# Fitting a helical minibinder to the loops of a DUF59 protein

The site on this DUF59 domain-containing protein, from a Candidatus Woesearchaeota archaeon, poses a mixed chemical problem. It consists mostly of loops, where prolines, aromatic rings and other nonpolar side chains lie among glutamates and exposed backbone groups. A binder has to cover the greasy surfaces while compensating any polar group that it separates from water.

Target sequence: MEKIEENKPIIEVMKKIVDPEIGVDIWTLGLIYDLKVKGKKVNIYMTFTSPMCPYGQILIDNLTEELKKKGFEAEIEIVFEPLWEPSEELKEILGIGLPF

Starting binder, 94 residues: SRRLLRRRIMRGLRGLLREAEDLVARIAPYLPRLSAADRMRYDFAAEAVATYRAIVDADDGSLSERAIERLLHMYWVAFLYIRFLRQILARNSQ

Structure prediction before any mutation:
């Protein structure tokens, strides 16, 4: 958590990459599970809200290209474990909750 | 208990699917008027909702932690689909 916040230039790029299905950026959605930075190389562990997401490759390509413009070489690994769920912040933003 | 939790999640999910299916049907008369973007989002959501309905109808009642996690995940995703289906309907029904 705290080390991700220290990587502000990379996070700022992620906030510009909007999921076209939901209309919220990939950072706020909680799609970024981990971020490891070593010099200009960035290893990103990322998920999608659903394995059936038709925009997955487009999101990966956009993130990779935008980071390249900022001087970073991104390697993105797509993971579905754990399955995505909204953060408490996102639940409040979207007005959603558990059924009980 | 896992059984009670599962039943509550499934009840919520079935309710969300019914609402999503209703929204899909209510938007259908407006399809010729949807923007290209709204039409693409509608088509994807409608297919996803149908997929979730099929999964729910084929459910085997498993109480494994993995099975319950999958149902809860489907619940959250269905909630997101309902949100933007409502937005599509609101933009196009007036």
């Amino acid at each position: 958590m705290e080390k991700i916040e220290e990587n502000k230039p990379i996070i700022e790029v992620m906030k510009k990459i909007v999921d076209p299905e939901i209309g919220v950026d990939i950072w706020t959605l909680g799609l970024i599970y981990d971020l490891k930075v070593k010099g200009k190389k960035v290893n990103i562990y990322m998920t999608f809200t659903s394995p059936m997401c038709p925009y997955g490759q487009i999101l990966i390509d956009n993130l990779t290209e935008e980071l390249k413009k900022k001087g970073f070489e991104a390697e993105i690994e797509i993971v579905f474990e754990p399955l995505w769920e909204p953060s408490e912040e996102l639940k409040e933003i979207l007005g959603i909750g558990l059924p009980f | 208990s896992r059984r009670l939790l599962r039943r509550r999640i499934m009840r919520g999910l079935r309710g969300l699917l019914r609402e999503a299916e209703d929204l899909v049907a209510r938007i259908a008369p407006y399809l010729p008027r949807l923007s290209a973007a709204d039409r693409m989002r509608y088509d994807f959501a409608a297919e996803a909702v149908a997929t979730y309905r099929a999964i729910v109808d084929a459910d085997d009642g498993s109480l494994s932690e993995r099975a319950i996690e999958r149902l809860l995940h489907m619940y959250w995703v269905a909630f997101l689909y309902i949100r933007f289906l409502r937005q599509i309907l609101a933009r196009n029904s007036q």

All structures and outcomes here are computed predictions, untested by experiment. Each mutant is built on the best design so far and compared with it, and every substitution is in the binder.

## 1. Phe79Gln

Entry for Phe79Gln. Predicted outcome: gain of affinity. On binder helix 3, Phe79 rests against target Ile96. Glutamine keeps that contact and adds a hydrogen bond to the backbone of target Gly97, while binder Tyr75 gives up its own bond to that residue. An amide apparently suits this exposed loop edge better than a ring with no polar groups. Gln79 is carried forward.

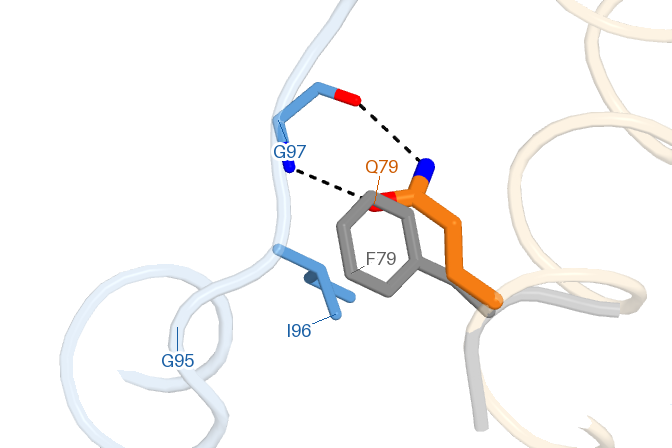
Phe79Gln beside target Gly95, Ile96 and Gly97, with the old side chain gray, the new one orange and target residues blue. In every panel, a dashed line is a polar contact in that particular model; a bond that most other predictions lack is treated as absent in the text.

## 2. Ile9Val/Leu80Phe/Arg83Lys

According to the structural model, Ile9Val/Leu80Phe/Arg83Lys sharply decreases binding. Beforehand, binder Leu80 nestles against target Ile22, Thr49 and Trp84, binder Arg83 meets target Leu94, and binder Ile9 only grazes the target. The mutant cannot be placed reliably, so its contacts are unknown. Crowding by the larger phenylalanine is plausible, but cannot be separated from the other substitutions. None is kept.

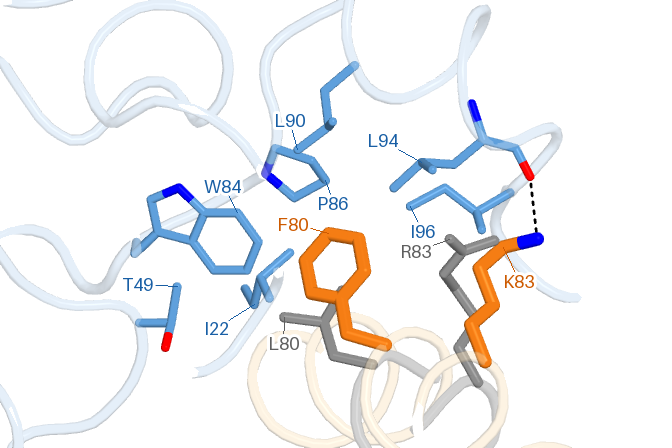
Leu80Phe and Arg83Lys with target Ile22, Thr49, Trp84 and Leu94.

## 3. Arg41Tyr

From what the model says, Arg41Tyr likely has little effect on binding. On binder helix 2, Arg41 hydrogen-bonds to the backbone of target Pro20. Tyrosine instead lies against target Glu21 and Tyr55, bonding to the latter. The two arrangements seem to be worth about the same, and Arg41 stays.

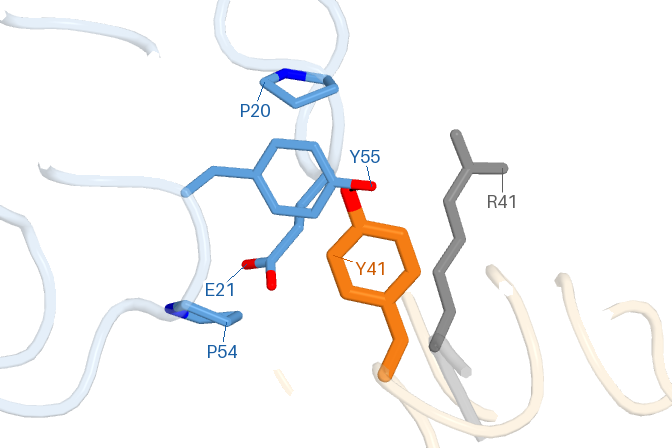
Arg41Tyr with target Pro20, Glu21, Pro54 and Tyr55.

## 4. Leu5Arg/Gln79Phe

For the Leu5Arg/Gln79Phe mutant, predicted binding deteriorates. Binder position 5, on helix 1, touches target Phe100 as either leucine or arginine. Restoring Phe79 hands the hydrogen bond with target Gly97 back to binder Tyr75. This reversal of mutant 1 could account for the loss, leaving the effect of Arg5 uncertain. Leu5 and Gln79 remain.

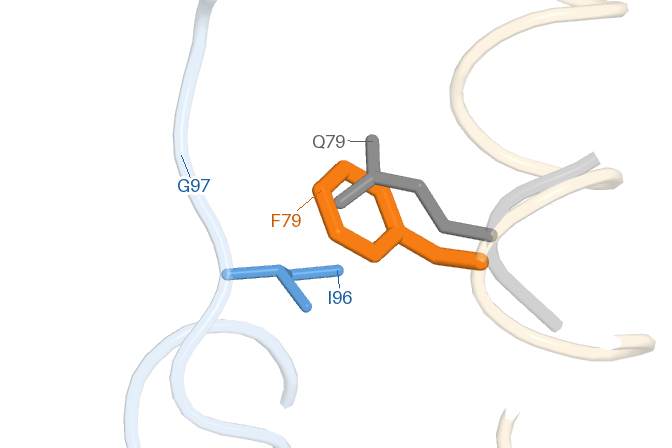
Gln79Phe beside target Ile96 and Gly97.

## 5. His73Met

The His73Met mutant is expected to bind less tightly than the best design so far. On binder helix 3, His73 hydrogen-bonds to the backbone of target Thr49 and sits against target Leu83 and Trp84. Methionine retains only the Leu83 contact. Elsewhere, binder Leu80 loses target Thr49, while binder Phe44 gains target Cys53. Histidine offers a flat ring with polar nitrogens, a combination that a flexible thioether probably cannot replace. His73 stays.

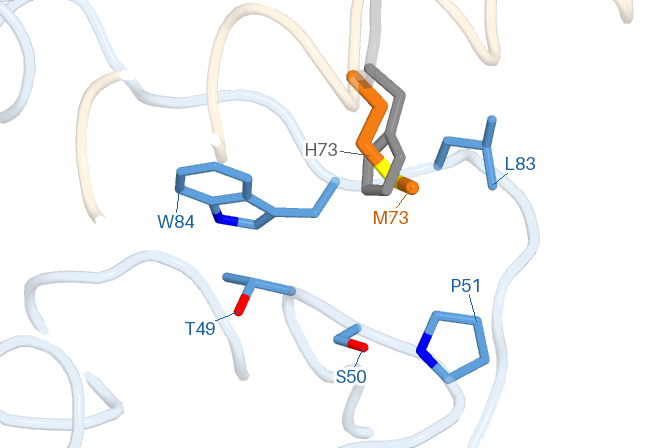
His73Met with target Thr49, Leu83 and Trp84.

## 6. Met40Ile/Arg41Trp/Leu80Val

Entry for Met40Ile/Arg41Trp/Leu80Val. Predicted outcome: loss of affinity. Binder position 40 shifts from target Tyr55 to Pro54. Binder Trp41 trades the backbone bond to target Pro20 for hydrogen bonds and packing around target Glu21 and Tyr55. The shorter Val80 still reaches target Ile22 and Trp84 but misses Thr49. Looser packing there may outweigh the tryptophan's new contacts, though no substitution is isolated. All are dropped.

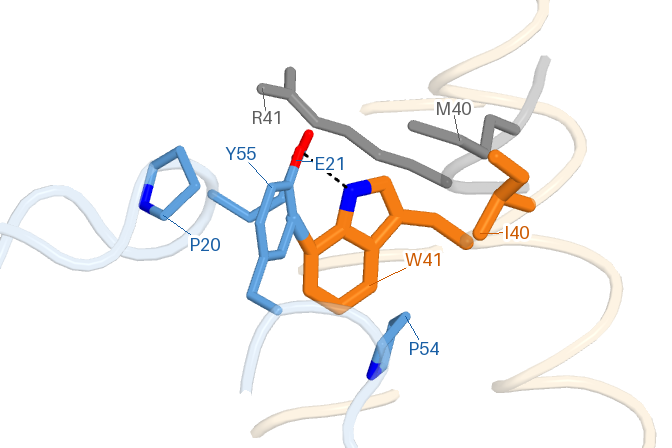
Arg41Trp and Met40Ile with target Pro20, Glu21, Pro54 and Tyr55.

## 7. Tyr75Phe/Trp76Leu

In the structural model, Tyr75Phe/Trp76Leu greatly decreases binding. Binder Trp76 normally spans target Pro86, Lys91 and the stretch from Ile96 to Leu98, while binder Tyr75 covers target Leu98 and Pro99. No trustworthy arrangement emerges for the mutant. Losing the broad indole seems a likelier cause than losing a hydroxyl, although both change together. The original pair stays.

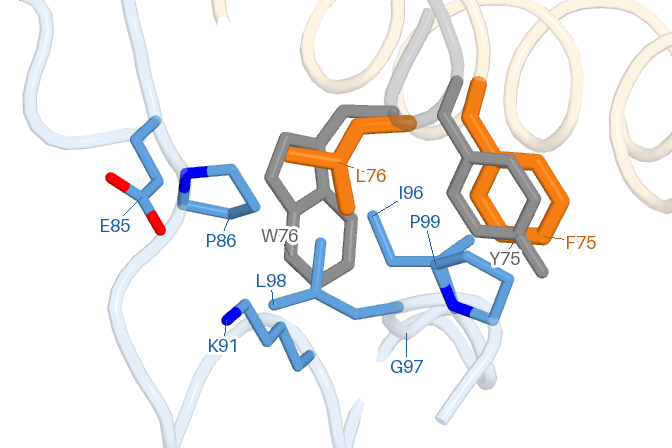
Trp76Leu and Tyr75Phe with target Pro86, Lys91, Ile96, Leu98 and Pro99.

## 8. Tyr81Arg/Phe84Val

The model suggests that Tyr81Arg/Phe84Val greatly enhances binding. On binder helix 3, Tyr81 only brushes target Glu21, whereas arginine hydrogen-bonds to target Ser50. Binder Val84 preserves the contact that phenylalanine makes with target Glu21. A positive charge and less aromatic bulk may both suit this acidic, polar patch, but their shares are unresolved. Both substitutions are carried forward.

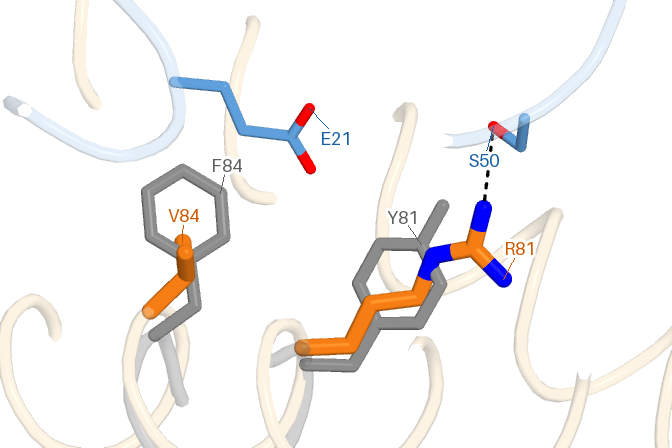
Phe84Val and Tyr81Arg beside target Glu21 and Ser50.

## 9. Glu69Asp/Gln87Asn

For Glu69Asp/Gln87Asn, modelled binding persists about unchanged. Binder Glu69 touches target Leu83 and lies near the like charge of target Glu81, and the shorter aspartate largely withdraws from both. Binder position 87 has no consistent partner either way. Elsewhere, binder Ile9 gains target Pro99, but binder Arg66 loses its salt bridge to target Glu81, and binder Arg83 its bond to the target Ile22 backbone. Gains and losses may cancel, and the mutant is set aside.

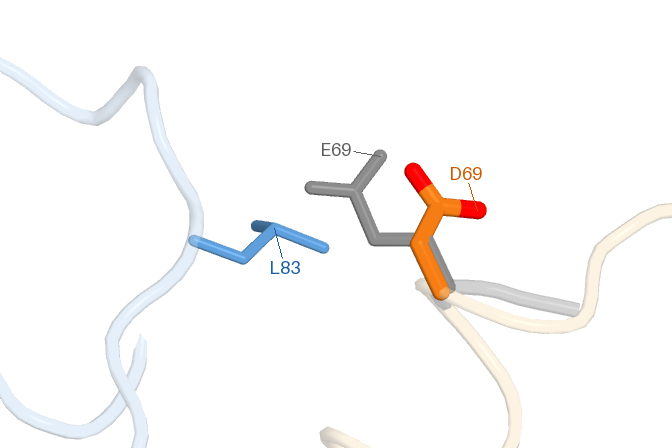
Glu69Asp beside target Leu83.

## 10. Trp76Ser/Gln79Arg

The Trp76Ser/Gln79Arg mutant is expected to bind far less tightly than the best design so far. It removes the indole lying between target Pro86 and Leu98, along with the amide bonded to target Gly97, and the resulting complex is too uncertain to interpret. Together with mutant 7, this points to a need for Trp76, though neither changes it alone. Trp76 and Gln79 remain.

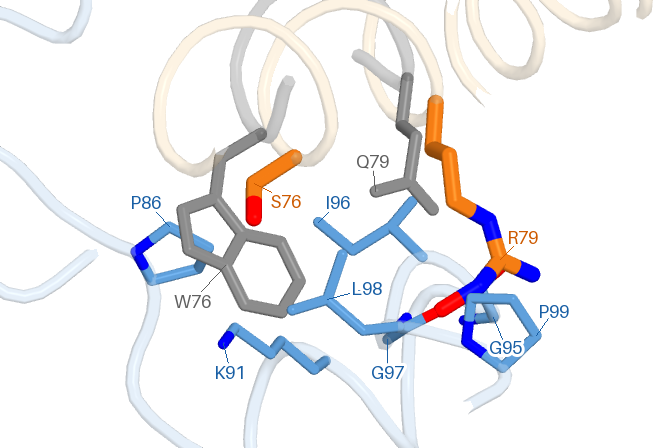
Trp76Ser and Gln79Arg with target Pro86, Lys91, Ile96, Gly97 and Leu98.

## 11. Arg8Ser

Entry for Arg8Ser. Predicted outcome: essentially no change in affinity. On binder helix 1, Arg8 leans on target Phe100, whereas serine hardly reaches it. The hydrogen bond from binder Arg81 to target Ser50 also disappears, suggesting that neither interaction is decisive. With nothing gained, Arg8 stays.

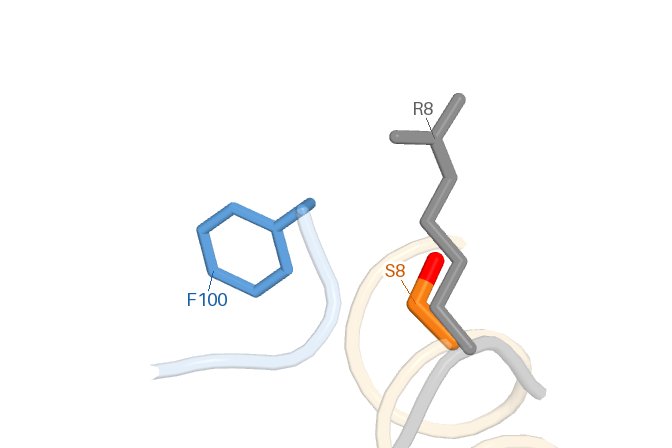
Arg8Ser beside target Phe100.

## 12. His73Leu/Tyr75Thr

According to the structural model, His73Leu/Tyr75Thr strongly decreases binding. Binder Leu73 keeps target Trp84 but loses target Leu83 and the bond to the Thr49 backbone. Binder Thr75 holds target Pro99 but lets go of Leu98. Binder Glu69 and Arg81 also lose contacts. The change at 73 echoes mutant 5, and removing the ring at 75 probably adds to the cost. Neither is kept.

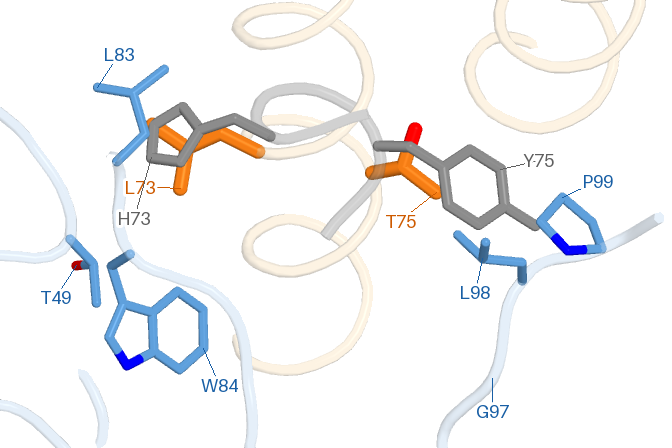
His73Leu and Tyr75Thr with target Thr49, Leu83, Trp84, Leu98 and Pro99.

## 13. Ile27Val/Phe44His

From what the model says, Ile27Val/Phe44His likely enhances binding. On binder helix 2, Phe44 lies against target Glu21, Cys53 and Pro54. Histidine still covers Glu21 and Pro54, and adds hydrogen bonds to target Glu21 and the target Met52 backbone. A ring that satisfies nearby polar groups is the likelier source of the gain, since binder position 27 has no lasting target contact, although an indirect effect remains possible. Both are carried forward.

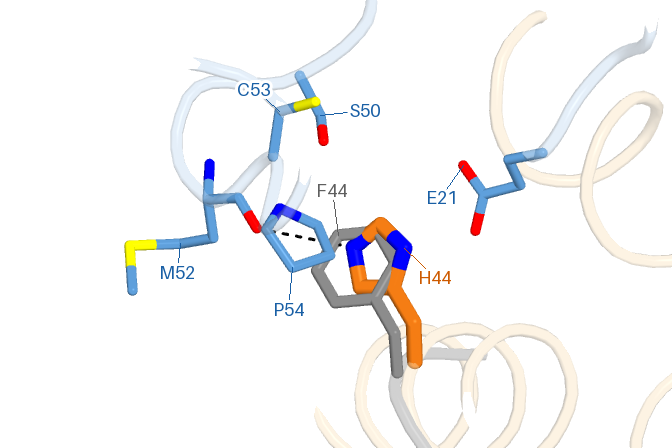
Phe44His with target Glu21, Met52, Cys53 and Pro54.

## 14. Met40Gln

For the Met40Gln mutant, computed binding stays about the same. Binder Met40 touches target Pro54 and Tyr55, while glutamine, similar in length but polar, keeps only Tyr55. This position apparently does not require a strictly nonpolar side chain. Met40 is retained.

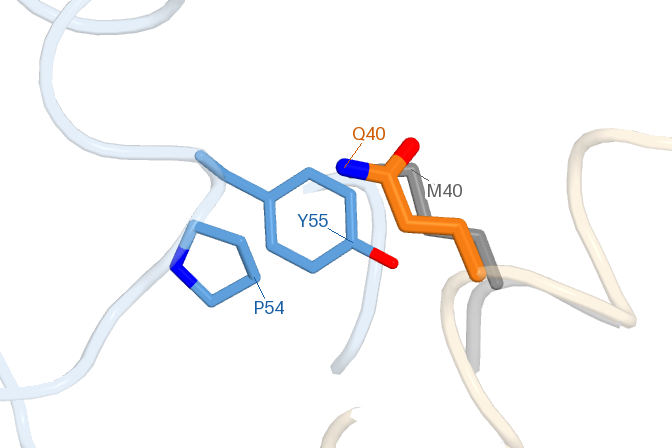
Met40Gln beside target Pro54 and Tyr55.

## 15. Met40Ala/Val84Arg

The Met40Ala/Val84Arg mutant is predicted to bind less tightly than the best design so far. Binder Ala40 loses target Pro54 and scarcely reaches Tyr55. Binder Arg84 replaces packing against target Glu21 with a bond to its backbone. Binder Arg41, His44 and Arg81 lose interactions with target Glu21, Met52 and Ser50, respectively. Either the gap at 40 or the long cation at 84 could unsettle this network. Both are dropped.

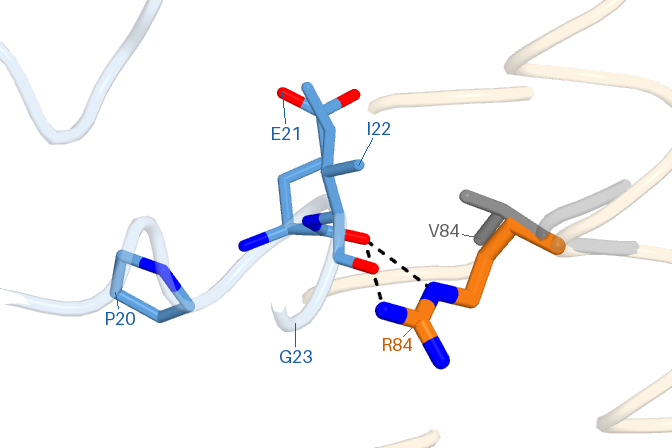
Val84Arg with target Pro20, Glu21, Ile22 and Gly23.

## 16. Ala48Glu/Glu69Arg/Arg81Gln

Entry for Ala48Glu/Glu69Arg/Arg81Gln. Predicted outcome: gain of affinity. On binder helix 2, Ala48 has no regular partner, but glutamate hydrogen-bonds to target Ser50 and lies against target Met52. Binder His44, Glu47 and Thr51 also close around that methionine. Binder Gln81 gives up the arginine's bond to Ser50 and its salt bridge with target Glu21. Binder Arg69 only skims target Leu83, but removes the like charge near target Glu81. Better enclosure of Met52 and reduced repulsion may each contribute. All three are carried forward.

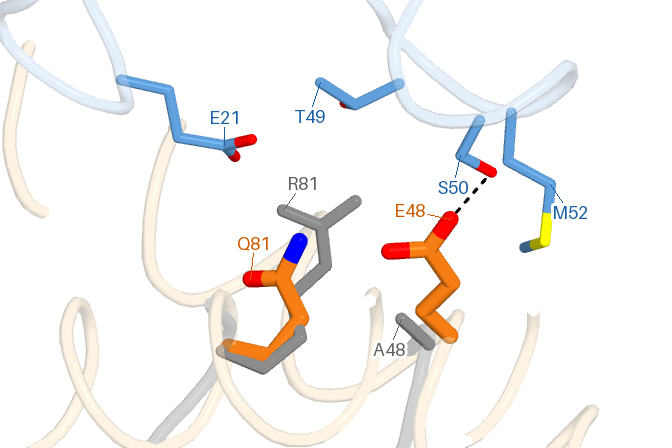
Arg81Gln and Ala48Glu with target Glu21, Thr49, Ser50 and Met52.

## 17. Leu80Ile/Ile88Val

In the structural model, Leu80Ile/Ile88Val leaves binding essentially unaffected. Binder Leu80 touches target Thr49 and Trp84, and isoleucine keeps Trp84 while exchanging Thr49 for target Ile22 and Leu94. Binder position 88 makes no persistent contact in either form. An aliphatic side chain of equal size seems acceptable at 80, but neither substitution is adopted.

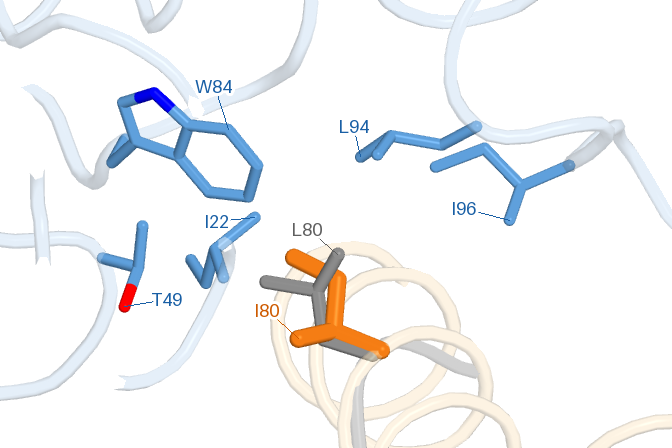
Leu80Ile with target Ile22, Thr49, Trp84 and Leu94.

## The best design

Mutant 16 ranks highest, with predicted binding far better than that of the starting design. It carries Ile27Val/Phe44His/Ala48Glu/Glu69Arg/Phe79Gln/Tyr81Gln/Phe84Val.

Final sequence: SRRLLRRRIMRGLRGLLREAEDLVARVAPYLPRLSAADRMRYDHAAEEVATYRAIVDADDGSLSERAIRRLLHMYWVAQLQIRVLRQILARNSQ

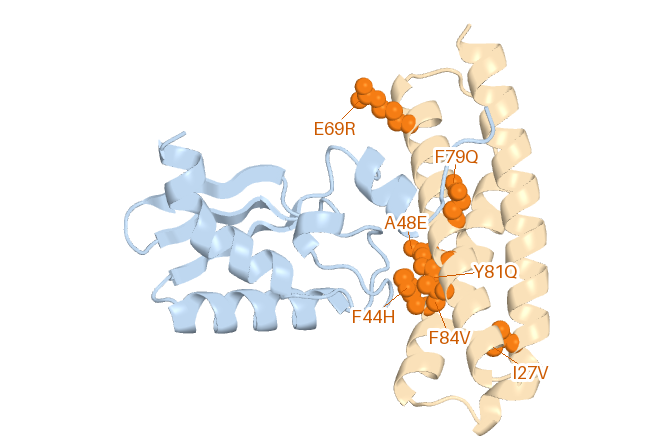
The whole final complex, with the target pale blue, the binder pale orange and side chains that differ from the start as orange spheres.

## What this target wants from a binder

The predictions favor a core on binder helix 3: a broad indole at 76 against the target's Ile96 to Leu98 loop, probably an aromatic ring at 75, and leucine or isoleucine at 80 beside target Trp84. This evidence comes from combined substitutions. Single substitutions support His73 and Gln79, which both pack against the target while hydrogen-bonding to its backbone.

The same dual chemistry appears favored on helix 2, where His44 and Glu48 bond to target Glu21 and Ser50 and help enclose target Met52. The highest-ranked design also has compact Val84, a polar residue at 81 and no negative charge at 69. Binder positions 8, 40 and 41 each tolerate a quite different side chain.

The predictions disfavor replacing His73 with a nonpolar chain or Gln79 with phenylalanine. They also disfavor combinations that shrink Trp76, put phenylalanine or valine at 80, or pair alanine at 40 with arginine at 84. Overall, they favor a close-fitting nonpolar core bordered by side chains that can both pack and hydrogen-bond along the target's loops.